The target was a MEKHLA domain-containing protein from Pseudomonadota; the binder was a 75-residue minibinder.

Target sequence: MADPVPAQYFEEETAARIALIADSFERLLRRPLVPHGEDMVTALWEAPCAIVAHGIEADPVFFFGNRVALAAFECDAAGFTTMPSRLSAEEMLRDERQSLLDRVTRDDFINDYGGMRVSATGRRFRIDDAVVWNLIDAQGARHGQAATFTV

Starting binder sequence: MLSNKEEKEVLRKIAKESPDATFKEWNKLSKGLREYYKAYRNGDYERAREYYEKYKGELPEFPKYLELFEKLINQ

Nothing here was tested at the bench: the structures, and every statement about binding, are model predictions.

## Variant 1: R12->A

This variant changed R12, in the binder's helix 1, to alanine. It ranked better than the starting design and became the baseline. R12 had packed against the target's E57 and V61 and formed a salt bridge with E57; A12 kept only a light touch on V61. The contacts alone do not explain a gain, since a charge pair was lost. One possible inference is that the long arginine was too bulky for this spot.

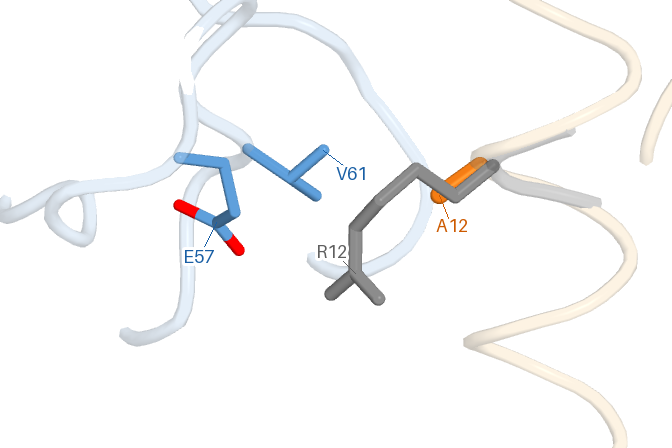
Close-up of R12->A with target residues E57 and V61; the old side chain is gray, the new one orange and the target's residues blue. Only one of the repeated predictions is pictured each time, with dashes for its possible hydrogen bonds; the text counts only contacts that most of the models share.

## Variant 2: K8->R, A21->V

Two changes were made together: K8->R in helix 1 and A21->V in the loop between the helices. The pair ranked far better than the baseline and replaced it. K8 had packed on the target's T81 and hydrogen-bonded to it, whereas R8 packed on Q8 and T82 of the target and formed a salt bridge with its E11. V21 lost the backbone hydrogen bond that A21 had made to R94 and only grazed L87. Elsewhere, A12 now packed on V61 and T82, and binder K16 paired with E57. The new charge pair at R8 probably contributed, but the two changes were not separated.

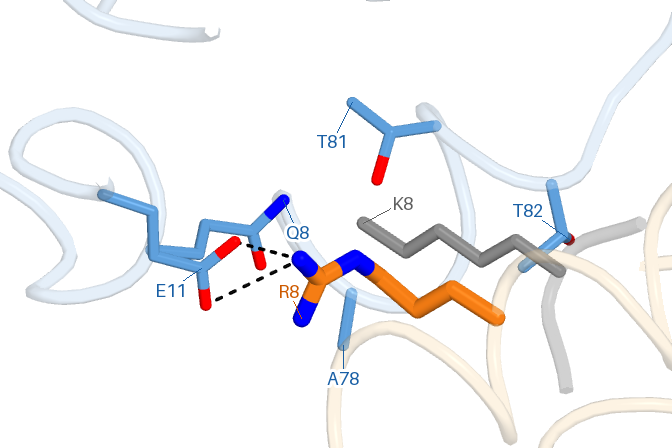
Close-up of K8->R with target residues Q8, E11, A78, T81 and T82.

## Variant 3: L11->E, N27->Y

Here L11, in helix 1, became glutamate and N27, in helix 2, became tyrosine. Predicted affinity fell steeply, and the baseline stayed as it was. E11 of the binder still packed on the target's T82, as L11 had. Y27 gained a good deal: N27 had packed only on A120, while the tyrosine also reached C75 and G79 and hydrogen-bonded to D76. More contacts therefore did not mean a better prediction. A likely factor is the negative charge placed on a helix that faces several target glutamates, though the pair was tested only together.

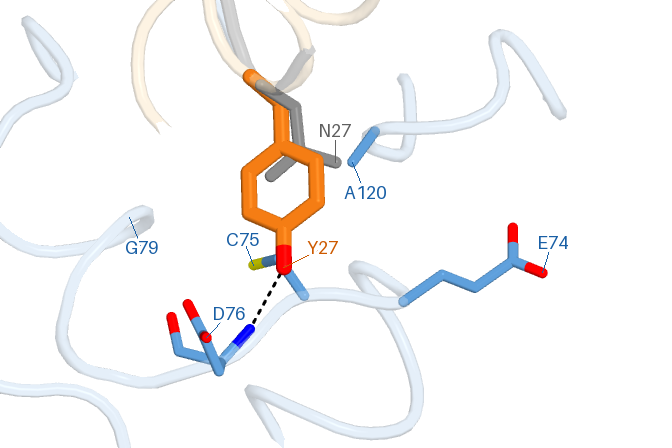
Close-up of N27->Y with target residues E74, C75, D76, G79 and A120.

## Variant 4: R8->H, K16->A

Both changes fell in helix 1: R8->H and K16->A. The variant ranked far worse than the baseline, which was kept. H8 packed on the target's A78 and T82 but lost the salt bridge to E11. A16 gave up K16's salt bridge with E57 and its packing on V61, keeping only a faint contact with D59. Two charge pairs thus vanished at once, which plausibly accounts for much of the drop, although the share of each change is unknown.

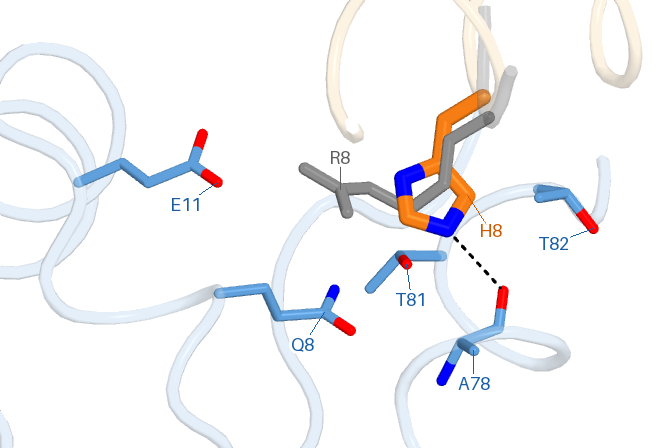
Close-up of R8->H with target residues Q8, E11, A78, T81 and T82.

## Variant 5: R8->E

This variant made a single change, R8->E. It underperformed the baseline badly in silico and was not carried forward. The glutamate hydrogen-bonded to the target's T81 but lost the salt bridge with E11 and the packing on Q8 and T82. Nearby, K16 no longer paired with E57, and A12 came away from T82. Because nothing else was altered, the predicted loss belongs to this change; the probable reason is that a negative side chain replaced a positive one beside an acidic target residue.

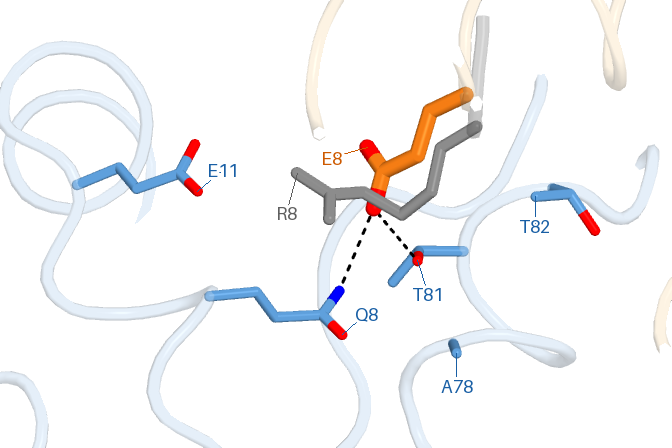
Close-up of R8->E with target residues Q8, E11, A78, T81 and T82.

## Variant 6: L11->G, V21->I

L11 was changed to glycine and V21, in the loop, to isoleucine. Together they were expected to hurt binding severely, so the baseline stood. I21 packed on the target's L87, where V21 had only brushed it. G11, however, had no side chain with which to cover T82. The salt bridge from K5 to E13 also disappeared, and R8 paired with E57 instead of E11. Lost bulk at position 11 is a reasonable inference for part of the decline.

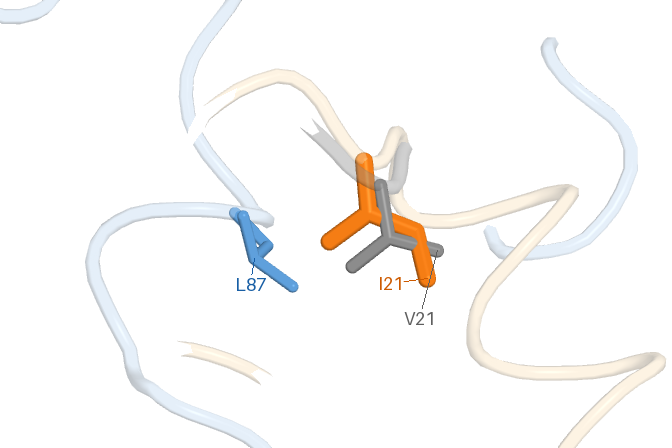
Close-up of V21->I with target residue L87.

## Variant 7: R8->K, K24->A

This variant combined R8->K in helix 1 with K24->A in helix 2. It ranked worse than the baseline, a plain loss rather than a drastic one, and was set aside. K8 hydrogen-bonded to the target's T81 but did not pair with E11. A24 only skimmed S119, A120 and G122, where K24 had packed on A120 and T121. F23 gained contacts with F80 and S88, while A12 lost its packing on V61 and T82. The shorter side chain at position 24 probably covered less of the target, but the two effects cannot be divided.

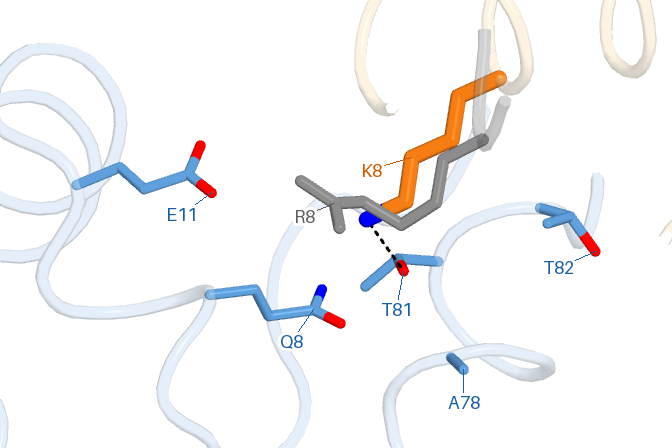
Close-up of R8->K with target residues Q8, E11, A78, T81 and T82.

## Variant 8: L11->Q, A15->M

Two helix 1 residues changed: L11->Q and A15->M. The predicted affinity dropped far below that of the baseline, which remained in place. Q11 still packed on the target's T82, and M15 extended A15's contact with P84 to include L87. Meanwhile, W26 lost its packing on L87 and K16 its packing on V61. The larger methionine may have displaced the tryptophan from L87, but the contacts explain the size of the drop only in part.

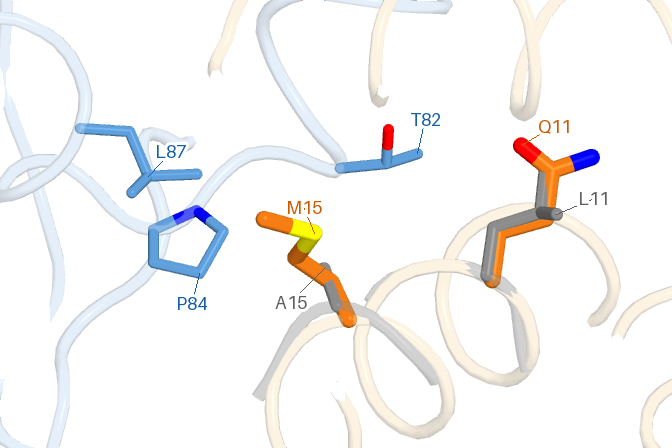
Close-up of L11->Q and A15->M with target residues T82, P84 and L87.

## Variant 9: F23->Y, K24->L

Neighboring helix 2 residues were altered, F23->Y and K24->L. The variant ranked far worse, leaving the baseline unchanged. In the baseline, F23 packed on the target's F73, C75, M83, L87, S119 and A120, and K24 lay against A120 and T121. The model did not place the new complex reliably, so no replacement contacts can be described. Tyrosine's added hydroxyl may suit such a largely nonpolar site poorly, but this remains a guess.

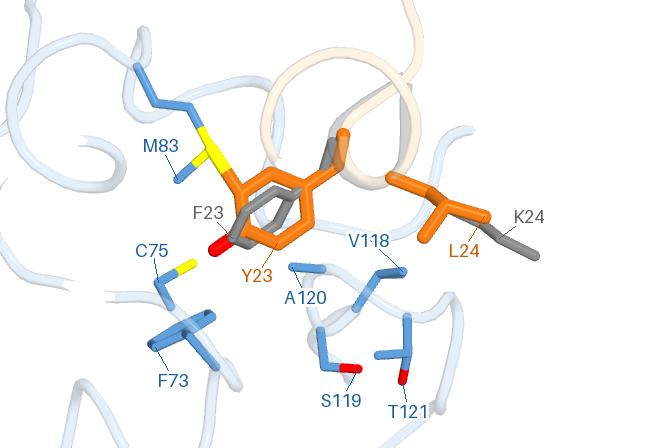
Close-up of F23->Y and K24->L with target residues F73, C75, M83, V118, S119, A120 and T121.

## Variant 10: A12->R

The single change A12->R restored the starting residue at this position, now alongside R8 and V21. It was expected to hurt binding greatly, and the baseline was retained. R12 packed on the target's V61 and T82, as A12 had, and added a hydrogen bond to the backbone of T81. In exchange, K16 lost its salt bridge with E57 and its packing on D59 and V61. A long, charged side chain here probably crowded out its neighbor.

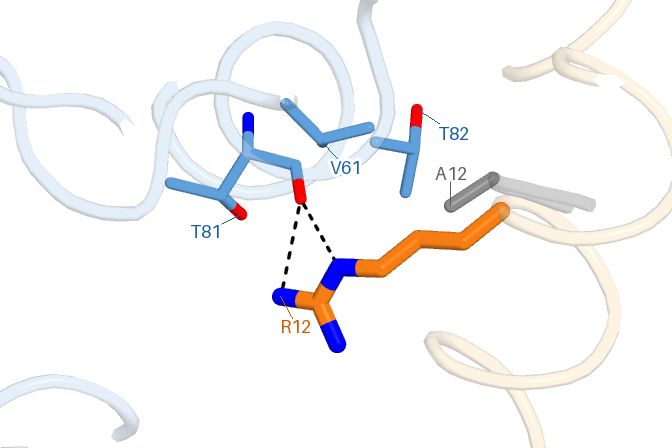
Close-up of A12->R with target residues V61, T81 and T82.

## Variant 11: R8->K, W26->L

R8 became lysine and W26, in helix 2, became leucine. The pair underperformed the baseline by a wide margin in silico and was dropped. W26 had hydrogen-bonded to the target's T82 and packed on T82, M83 and L87. Its replacement could not be located with confidence, nor could K8. Leucine is smaller and cannot hydrogen-bond through its side chain, which fits a loss at this site without proving its cause.

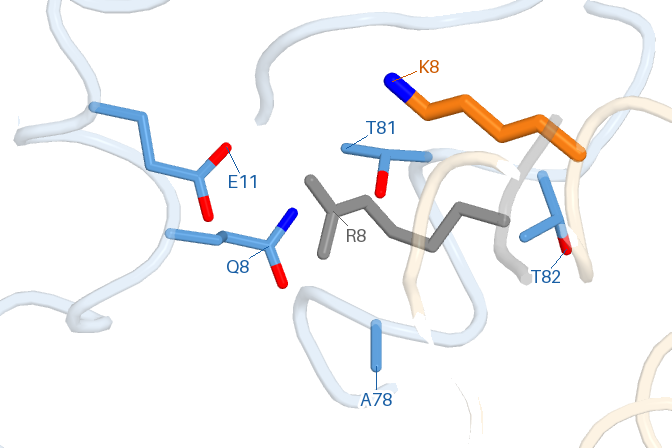
Close-up of R8->K with target residues Q8, E11, A78, T81 and T82.

## Variant 12: P19->V

Only P19, in the loop between the helices, was changed, to valine. The variant ranked far worse, and the baseline held. P19 had made just a slight contact with the target's R86, and V19 made no lasting one. W26 also lost its packing on L87. These small differences do not explain so large a predicted loss.

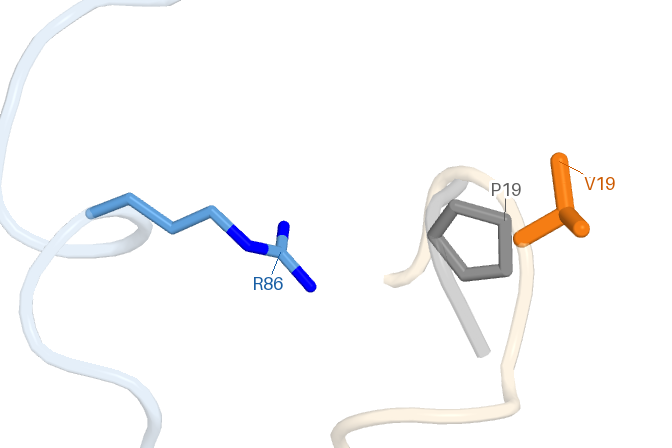
Close-up of P19->V with target residue R86.

## Variant 13: L11->F, A15->D

In helix 1, L11 was changed to phenylalanine and A15 to aspartate. Predicted affinity fell heavily, so neither change was kept. L11 had packed on the target's T82 and A15 on P84. The complex was not modelled with confidence, leaving the new contacts unknown. A charged aspartate is a poor match for nonpolar P84, which may have contributed.

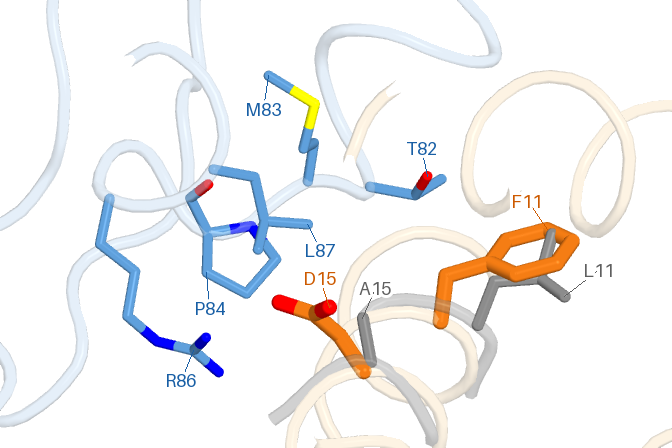
Close-up of L11->F and A15->D, with the variant laid onto the earlier design's pose, and target residues T82, M83, P84, R86 and L87.

## Variant 14: V21->L, R34->F

This variant paired V21->L in the loop with R34->F in helix 2. It ranked far below the baseline, which was unaffected. R34 had formed a salt bridge with the target's D76 and packed on A78; V21 had only grazed L87. Neither new side chain was placed dependably. Phenylalanine carries no charge to pair with D76, a plausible source of some of the loss.

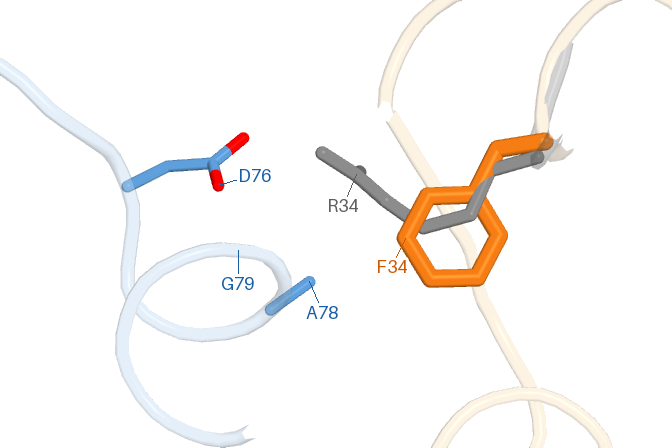
Close-up of R34->F with target residues D76, A78 and G79.

## Variant 15: K16->Q, F23->M

K16, in helix 1, became glutamine and F23, in helix 2, became methionine. The pair ranked better than the baseline and took its place. Q16 gave up the salt bridge with the target's E57 but kept the packing on D59 and V61 and hydrogen-bonded to the backbone of D59. M23 retained most of F23's nonpolar contacts, exchanging C75 for F80. N27 also gained packing on M83. Both new side chains suited their surroundings in polarity, but which one mattered more is unresolved.

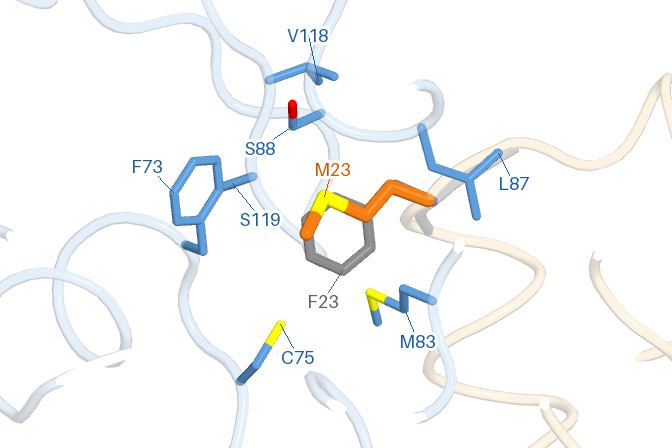
Close-up of F23->M with target residues F73, C75, M83, L87, S88, V118 and S119.

## Variant 16: R8->I, A12->V

Two helix 1 changes were combined, R8->I and A12->V. The variant was expected to bind far more weakly than the baseline and was rejected. I8 barely met the target's Q8, T81 and T82 and could not form the salt bridge with E11. V12 packed on V61 and T82 just as A12 had. The missing charge at position 8 is the likelier explanation, though valine's effect was not isolated.

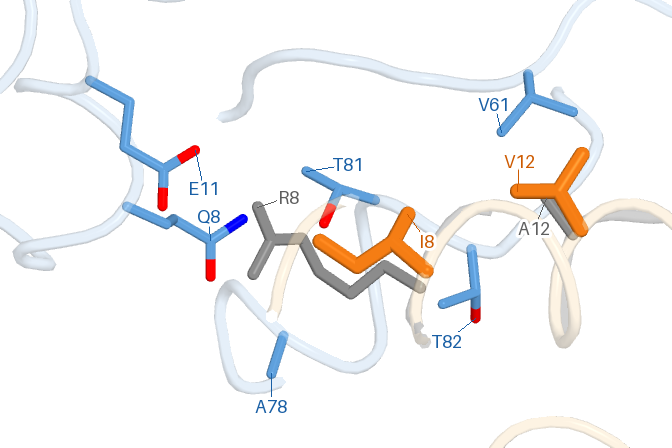
Close-up of R8->I and A12->V with target residues Q8, E11, V61, A78, T81 and T82.

## Final design and what this target wants

The best design overall was the K16->Q, F23->M variant, which also carried R8, A12 and V21. It ranked far better than the starting design.

Final binder sequence: MLSNKEEREVLAKIAQESPDVTMKEWNKLSKGLREYYKAYRNGDYERAREYYEKYKGELPEFPKYLELFEKLINQ

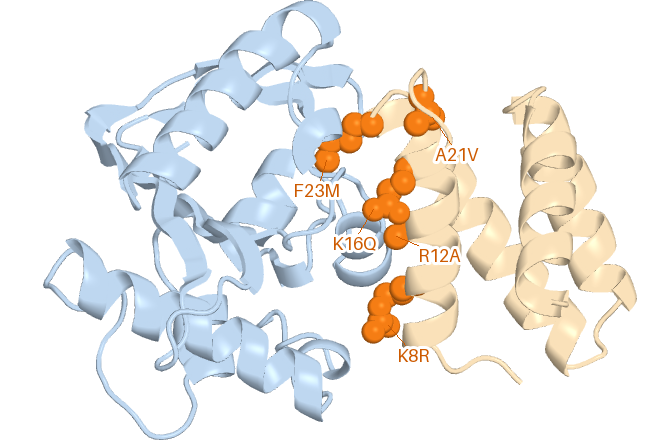
The whole final complex, with the target pale blue, the binder pale orange and the side chains that differ from the start shown as orange spheres.

The predictions favor a binder whose helix 1 offers positive charge to the target's acidic patch. Arginine at position 8, paired with E11, was the best residue tried there; glutamate alone was strongly disfavored, while lysine, histidine and isoleucine lost only in combination with other changes. Position 12 favors small alanine: arginine ranked worse in both single-change comparisons. At position 16, glutamine served well beside D59 and V61, so a salt bridge with E57 was not essential.

Helix 2 supplies the nonpolar core. Position 23 wants a large, nonpolar side chain against F73, M83 and L87, with methionine favored alongside Q16. W26, K24 and R34 are best kept for their contacts with T82, M83 and L87, with A120 and T121, and with D76 and A78, respectively, although their replacements were tested only in pairs. The same caution applies to L11 and A15, where every variant lost. P19 should stay, for reasons the contacts do not reveal.

What to avoid, then, is negative charge facing the target's glutamates, bulk at position 12, and judging a change by its number of contacts alone.